Interviewer: How does a small protein grip a surface where greasy side chains sit among long, flexible positive charges? That is the problem at this site on CymR, a bacterial helix-turn-helix transcriptional regulator.

The target sequence is MIVSKKSKYAMRAVFSLAKRFGEGPVKIADIAEEQSIPPRFLEVILSQLKQGGFVDSRRGSEGGYFMVTPPDQLSVGKILRFFDALKEPVECMGDNPKEKCDLKANCVFMPLWEDLSAAISGVFDSTTFQDLILKEKEKKDCGAKSLSYVI

The starting minibinder is QKKLKEIMKKITEQLRSKGKYSKEKIEKLIKFFYKLMKQGNGEFDEQAIYTFFLDNDYDDDDLEVLQ

Structure prediction before any mutation:
């Protein structure tokens, strides 16, 4: 799987905070409920995001976590790389492949795998959390209307 | 130490009976618990266990025994 469970939860957590950028701290319980993240896993993720400088926290009854990077300046790719979550599409592209490949330098498919890897990275690096906020807003605005059309 | 060993045994028995994870994945979990026991200064580090489970794609409900 290209995207791990941890990475999916991390993207959801950042998205929840990005939607509330500049509005003060957000409680862990509210993030977990909104995004369906197990609270104990969310605690781990938020702590790691804080260590990475993406979020900060405030203690107390009105405390919680908040995003420090503006959503239009934070790509999905940056979060995925922080968690070391962008895996190569095939094992033989990795630094330490589990199995030897007898073809290696003569593999006719290696350029194909490289193109796939670049396409995946391109999608994640060109997508900001602001883009995701706008996509969610578009879905809500159009959610009650559906268009049928014949090709 | 003893408590961690008992927790490891309970979790691994549950996981084997469920058949949810491969033998290799369960072995990795056992090695993690032995490493945790060898550190010697922490009695029960719940956050380290949740971190390991998250980092290795184990489910959080497999930790219900920790309550």
């Amino acid at each position: 799987m290209i995207v791990s469970k941890k990475s999916k939860y991390a993207m959801r957590a950042v998205f929840s905070l990005a939607k509330r950028f500049g509005e003060g701290p957000v409680k862990i319980a509210d993030i977990a409920e909104e995004q369906s993240i197990p609270p104990r896993f969310l605690e781990v993720i938020l702590s790691q995001l804080k260590q990475g400088g993406f979020v900060d926290s405030r203690r107390g009854s009105e405390g919680g976590y908040f995003m420090v990077t503006p959503p239009d300046q934070l790509s999905v790719g940056k979060i995925l790389r922080f968690f070391d979550a962008l895996k190569e599409p095939v094992e033989c592209m990795g630094d330490n492949p589990k199995e030897k490949c007898d073809l290696k330098a003569n593999c006719v498919f290696m350029p194909l795998w490289e193109d796939l890897s670049a396409a995946i990275s391109g999608v994640f690096d060109s997508t900001t959390f602001q883009d995701l906020i706008l996509k969610e807003k578009e879905k809500k605005d159009c959610g009650a209307k559906s268009l049928s059309y014949v090709i | 130490q003893k408590k961690l060993k008992e927790i490891m045994k309970k979790i691994t028995e549950q996981l084997r009976s469920k058949g949810k994870y491969s033998k290799e994945k369960i072995e990795k979990l056992i090695k993690f618990f032995y490493k945790l026991m060898k550190q010697g200064n922490g009695e029960f580090d719940e956050q380290a266990i949740y971190t390991f489970f998250l980092d290795n794609d184990y489910d959080d409900d497999d930790l219900e025994v920790l309550q």

Designer: The site is mostly helical, with the target's Phe41, Val44 and Ile45 offering nonpolar surface and its Lys5, Lys6 and Arg40 supplying charge. The binder meets it with its third and fourth helices and the loop between them. All structures and outcomes here are computed, and none is confirmed by experiment.

Interviewer: Each mutant is compared with the parent sequence, the best design so far. What does glutamate in place of the binder's Tyr58 do?

Designer: Predicted affinity decreases sharply. This loop tyrosine only grazes the target's Lys5 and Phe41, yet the mutant has no reliable docked structure. Such light contacts don't explain the loss; perhaps the ring supports the binder's own shape.

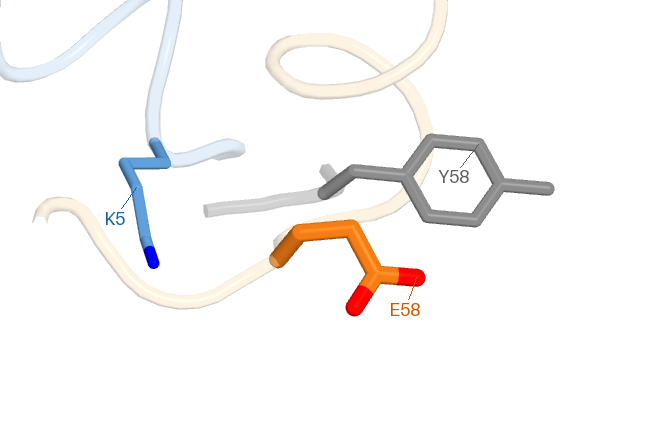
Glutamate in place of Tyr58 near the target's Lys5, with the old side chain gray, the new one orange and target residues blue. These views use one predicted model apiece and draw its polar contacts as dashes; some don't hold up in repeat predictions, and the text doesn't count them.

Interviewer: And alanine in place of Leu54?

Designer: There is a large decrease in predicted affinity. Leu54, on the third helix, nestles against the target's Lys6, Phe41, Val44 and Ile45. With alanine, no convincing complex emerges, probably because a methyl group cannot fill that space.

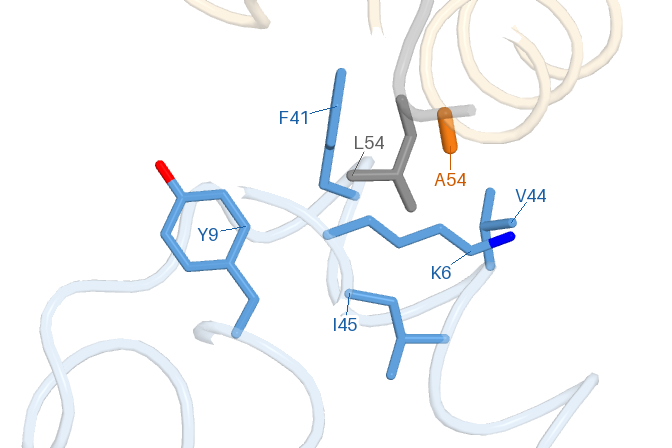
Alanine in place of Leu54, with the target's Lys6, Tyr9, Phe41, Val44 and Ile45.

Interviewer: What about aspartate in place of Glu64?

Designer: Predicted affinity increases, and this becomes the parent sequence. Glu64, on the fourth helix, has no lasting target contact, whereas aspartate forms a salt bridge with the target's Arg40. That arginine also gains a salt bridge from the binder's Asp60 and hydrogen bonds from the backbones of Asp60 and Leu63. The binder's Glu46 lets go of it, and Tyr50 leaves the target's Phe41. The shorter acid seems to help gather Arg40 against the fourth helix.

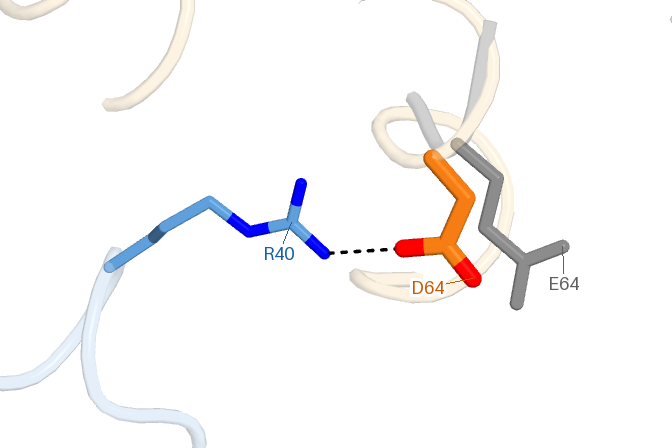
Aspartate in place of Glu64, with the target's Arg40.

Interviewer: Suppose we put glutamate in place of Asp60.

Designer: That decreases predicted affinity. Glutamate still rests on the target's Pro38 and Phe41 but loses the salt bridge and backbone hydrogen bond to Arg40. The binder's Leu63 disengages too, while Glu46 and Tyr50 regain their earlier contacts. In this setting, an extra methylene apparently upsets the arrangement around the arginine.

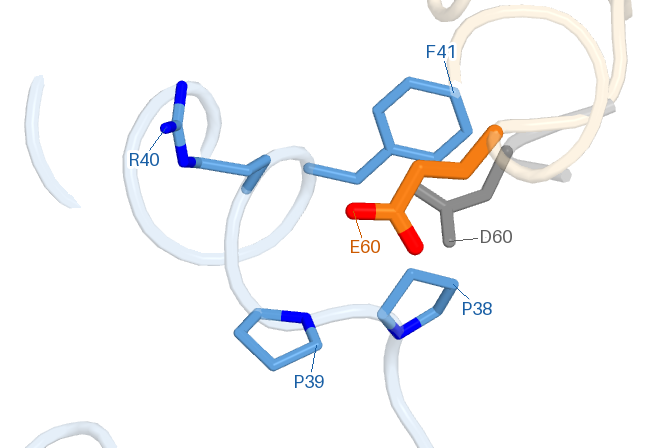
Glutamate in place of Asp60, with the target's Pro38, Pro39, Arg40 and Phe41.

Interviewer: How about serine in place of Gln47, glutamate in place of Tyr50 and tryptophan in place of Leu54, together?

Designer: Predicted affinity decreases greatly, and the binder's placement becomes uncertain. In the parent sequence, Gln47 brushes the target's Val44, Tyr50 lies against Arg40, and Leu54 fills its niche, which now includes the target's Tyr9. Tryptophan may be too bulky, but three simultaneous edits leave the cause open.

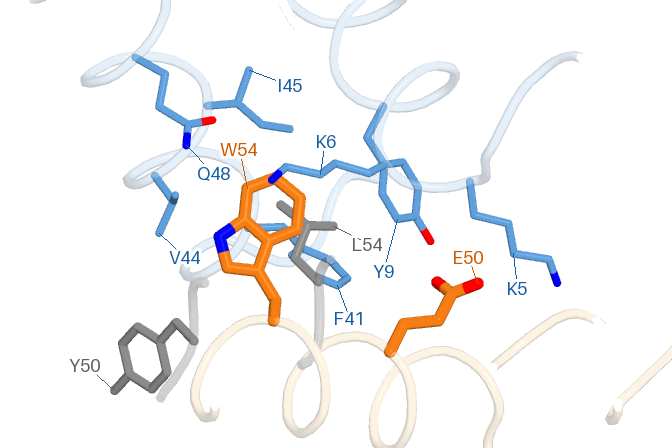
Tryptophan in place of Leu54 and glutamate in place of Tyr50, with target residues including Lys6, Tyr9, Phe41, Val44 and Gln48.

Interviewer: What of phenylalanine in place of Leu54, alone?

Designer: The decrease in predicted affinity is large, and no trustworthy binding arrangement remains. Phenylalanine is hydrophobic like leucine, but its ring is flat and rigid. The space between the target's Tyr9, Phe41 and Val44 seems to select for shape as well as greasiness.

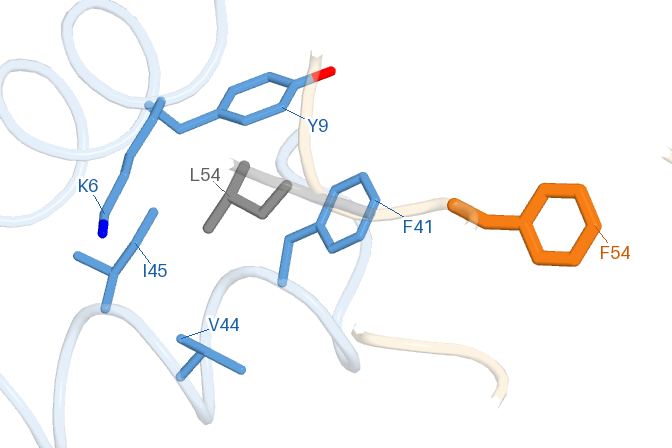
Phenylalanine in place of Leu54, laid onto the earlier design's pose, with the target's Lys6, Tyr9, Phe41, Val44 and Ile45.

Interviewer: And arginine in place of Lys10?

Designer: Predicted affinity is essentially unchanged, so the parent sequence stays. The position is on the binder's first helix, the charge is preserved, and neither side chain keeps contact with the target.

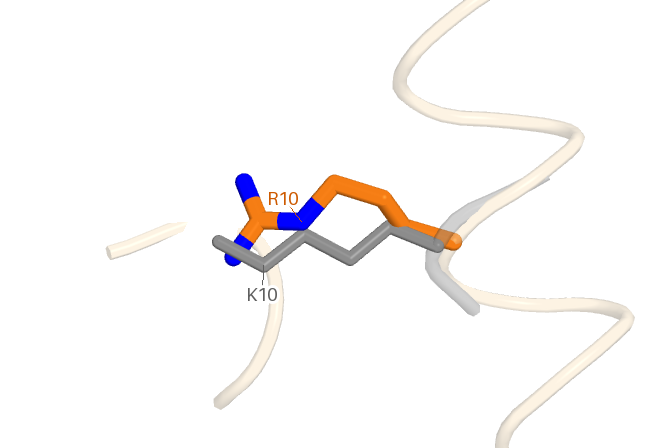
Arginine in place of Lys10, with no target residue close enough to be drawn.

Interviewer: What happens with phenylalanine in place of Tyr50, glutamate in place of Thr51 and phenylalanine in place of Leu63?

Designer: Together they decrease predicted affinity. Phe50 keeps the target's Arg40 and adds Phe41, while Glu51 keeps Val44 and adds a hydrogen bond to Gln48. But Phe63 only skims Arg40, where leucine packs on both Arg40 and Phe41, and the backbone hydrogen bonds from binder positions 60 and 63 disappear. Those losses may outweigh the gains, though no edit is isolated.

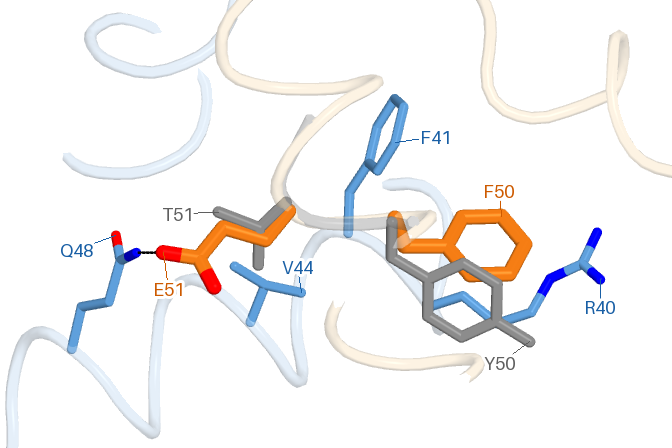
Phenylalanine in place of Tyr50 and glutamate in place of Thr51, with the target's Arg40, Phe41, Val44 and Gln48.

Interviewer: What does alanine in place of Leu54 do now that Asp64 is present?

Designer: Again predicted affinity decreases steeply, with no dependable docking. The added bonds to the target's Arg40 apparently cannot make up for removing leucine's hydrophobic packing.

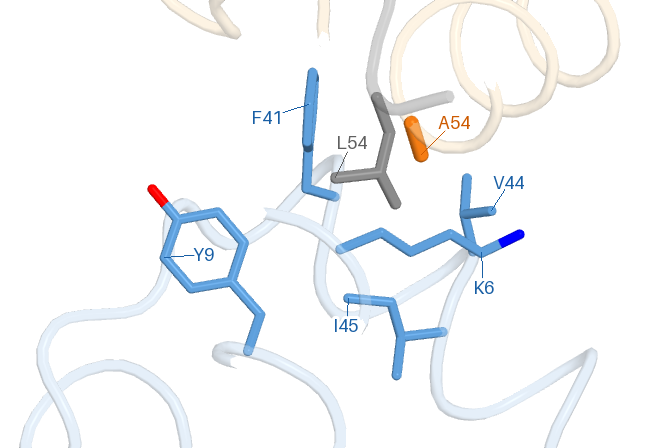
Alanine in place of Leu54, with the target's Lys6, Tyr9, Phe41, Val44 and Ile45.

Interviewer: And isoleucine in place of Leu54?

Designer: Predicted affinity decreases, though less drastically. Isoleucine keeps most of leucine's neighbours but trades the target's Ile45 for Lys5, whose backbone gains a hydrogen bond from the binder's Asp57. The binder's Asp60 and Leu63 lose their bonds to Arg40, and Glu46 returns to it. Branching closer to the backbone may shift how the whole binder sits.

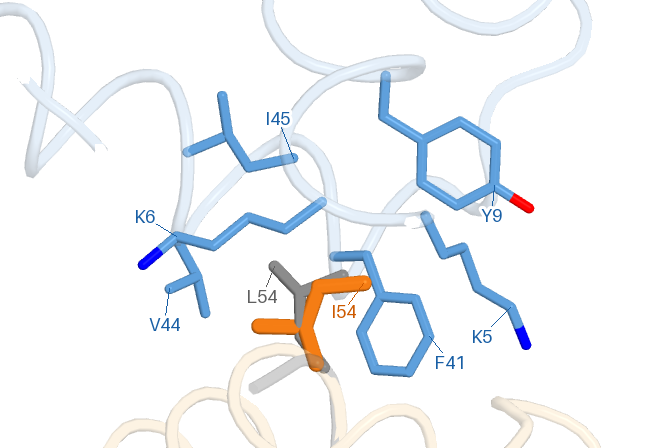
Isoleucine in place of Leu54, with the target's Lys5, Lys6, Tyr9, Phe41, Val44 and Ile45.

Interviewer: How does methionine in place of Gln47 fare?

Designer: It increases predicted affinity and joins Asp64 in the parent sequence. Glutamine, on the third helix, hardly reaches the target's Val44, while methionine packs against both Val44 and Glu43. A flexible nonpolar chain probably covers that edge of the site better than a polar amide does.

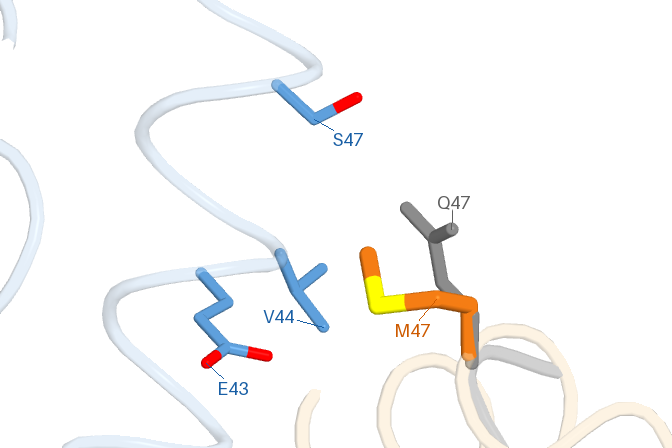
Methionine in place of Gln47, with the target's Glu43, Val44 and Ser47.

Interviewer: Now take glutamate in place of Asp60, phenylalanine in place of Leu63 and glutamate in place of Asp64.

Designer: A large decrease in predicted affinity follows. All three positions release the target's Arg40, which pairs with the binder's Glu46 again. Glu60 retains only its packing on the target's Pro38 and Phe41, and the other two have no stable contact. Both acids keep their charge, so geometry is the likely problem.

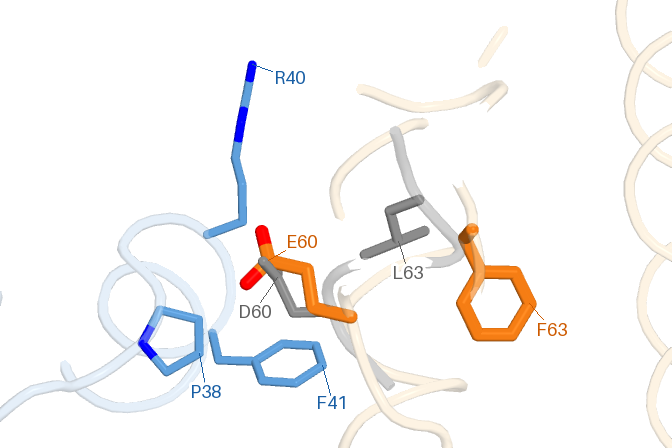
Glutamate in place of Asp60 and phenylalanine in place of Leu63, with the target's Pro38, Arg40 and Phe41.

Interviewer: And glutamate in place of Asp60 alone, on this parent sequence?

Designer: Predicted affinity decreases sharply. Glutamate forms a hydrogen bond to the backbone of the target's Arg40, but aspartate's salt bridge and backbone hydrogen bond are gone. The binder's Leu63 also leaves Arg40, and Leu54 leaves the target's Tyr9. One new bond seems poor compensation.

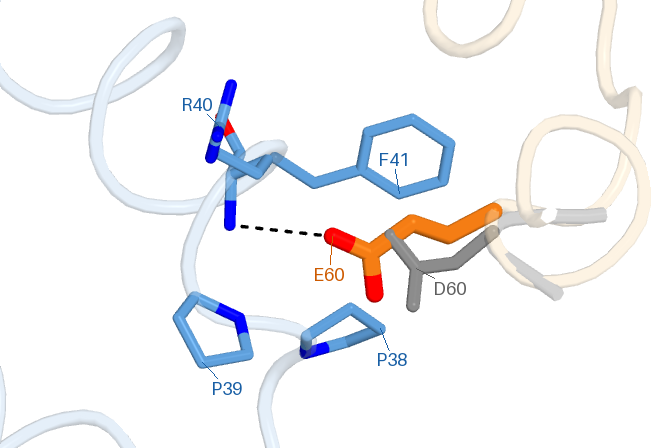
Glutamate in place of Asp60, with the target's Pro38, Pro39, Arg40 and Phe41.

Interviewer: What about glutamate in place of Tyr50 by itself?

Designer: The mutant shows a decrease in predicted affinity. Glutamate still lies against the target's Arg40 but forms no salt bridge, and the binder's Met47 loses the target's Glu43. A ring probably gives arginine a better surface to rest on, and the new acid may also be repelled by Glu43.

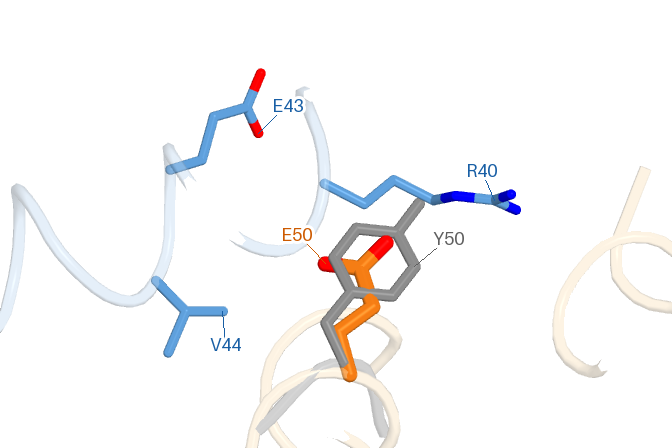
Glutamate in place of Tyr50, with the target's Arg40, Glu43 and Val44.

Interviewer: What comes of histidine in place of Gln14, phenylalanine in place of Tyr58 and glutamate in place of Asp60?

Designer: Predicted affinity increases, and all three enter the parent sequence. Position 14, on the first helix, has no regular target contact either way. Phe58 keeps a ring in the loop, and its backbone hydrogen-bonds to the target's Lys5. Glu60 now holds the salt bridge and backbone hydrogen bond to Arg40, bonds to that arginine's own backbone, and packs on Pro38, Arg40 and Phe41. Since glutamate alone lowers predicted affinity, one or both companions presumably help it fit, but I can't say which.

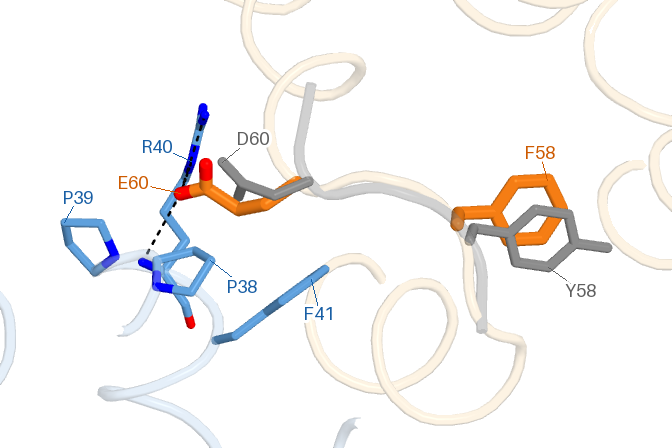
Glutamate in place of Asp60 and phenylalanine in place of Tyr58, with the target's Pro38, Pro39, Arg40 and Phe41.

Interviewer: And tyrosine in place of Leu54, serine in place of Asp55 and asparagine in place of Asp61?

Designer: Predicted affinity decreases heavily, leaving no credible bound structure. The edits remove Asp55's salt bridge with the target's Lys6 and neutralize Asp61, which only grazes Arg40. A ring at position 54 is a plausible culprit, given the phenylalanine result, but the lost charges could also contribute.

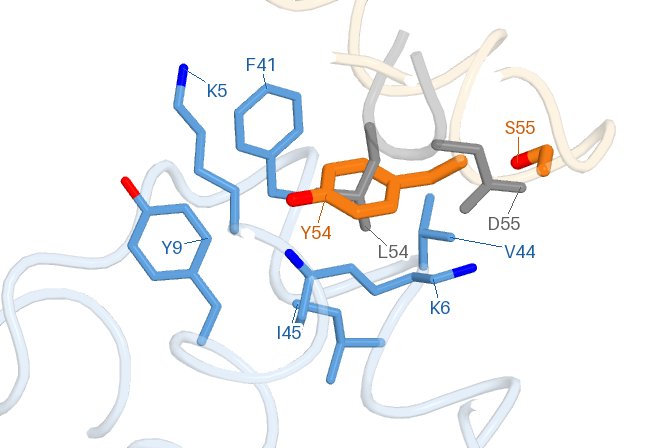
Tyrosine in place of Leu54 and serine in place of Asp55, with target residues including Lys5, Lys6, Tyr9 and Phe41.

Interviewer: What does glutamine in place of Glu60 do?

Designer: It brings a large decrease in predicted affinity. Glutamine keeps the packing and hydrogen-bonds to the backbone of the target's Arg40 and Phe41, but cannot form the salt bridge. The binder's own backbone bond to Arg40 goes too, and Met47, Leu54 and Leu63 each lose a contact. With size nearly unchanged, the missing charge is the likely cause.

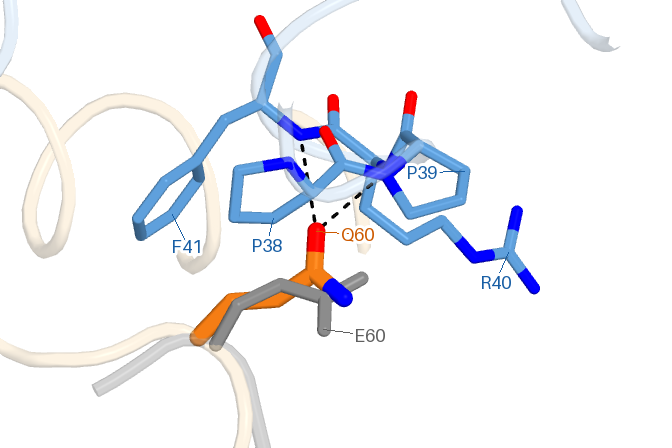
Glutamine in place of Glu60, with the target's Pro38, Pro39, Arg40 and Phe41.

Interviewer: And arginine in place of Glu60?

Designer: Predicted affinity decreases greatly, and the binder finds no well-defined position. A long positive side chain replaces the acid that pairs with the target's Arg40, so repulsion is a reasonable inference.

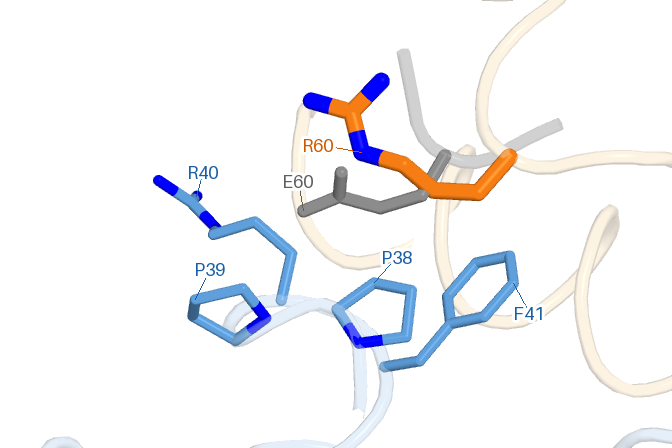
Arginine in place of Glu60, with the target's Pro38, Pro39, Arg40 and Phe41.

Interviewer: Which design is best overall?

Designer: The one carrying His14, Met47, Phe58, Glu60 and Asp64. Its predicted affinity is far above the starting design's, and its interface is modelled with confidence.

Its sequence is QKKLKEIMKKITEHLRSKGKYSKEKIEKLIKFFYKLMKQGNGEFDEMAIYTFFLDNDFDEDDLDVLQ

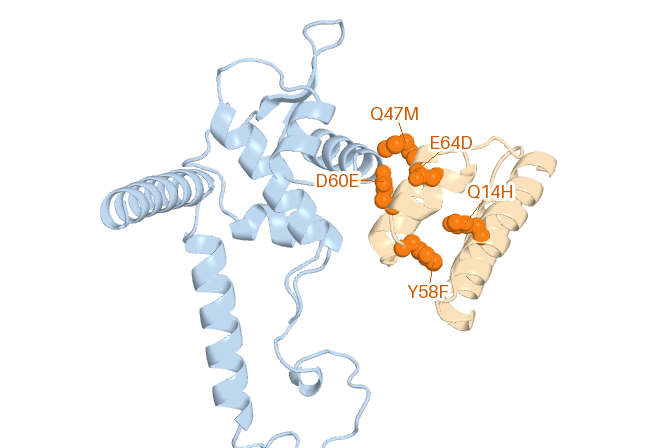
The whole final complex, with the target pale blue, the binder pale orange and side chains that differ from the start as orange spheres.

Interviewer: So what does this target want from a binder?

Designer: The predictions favor leucine at binder position 54, seated among the target's Lys6, Tyr9, Phe41, Val44 and Ile45. Around it, the binder's Phe53 covers Phe41, Thr51 covers Val44, and methionine at 47 extends the packing to Glu43. Asp55 pairs with the target's Lys6, and an aromatic residue suits the loop at 58.

They also favor surrounding the target's Arg40, with the binder's Tyr50 and Leu63 for packing, aspartate at 64 and an acid at 60. Glutamate is favored at 60 only alongside His14 and Phe58; without them, aspartate does better.

They argue against smaller, aromatic or differently branched side chains at 54, glutamate at 50 or 58, and a neutral amide or positive charge at 60.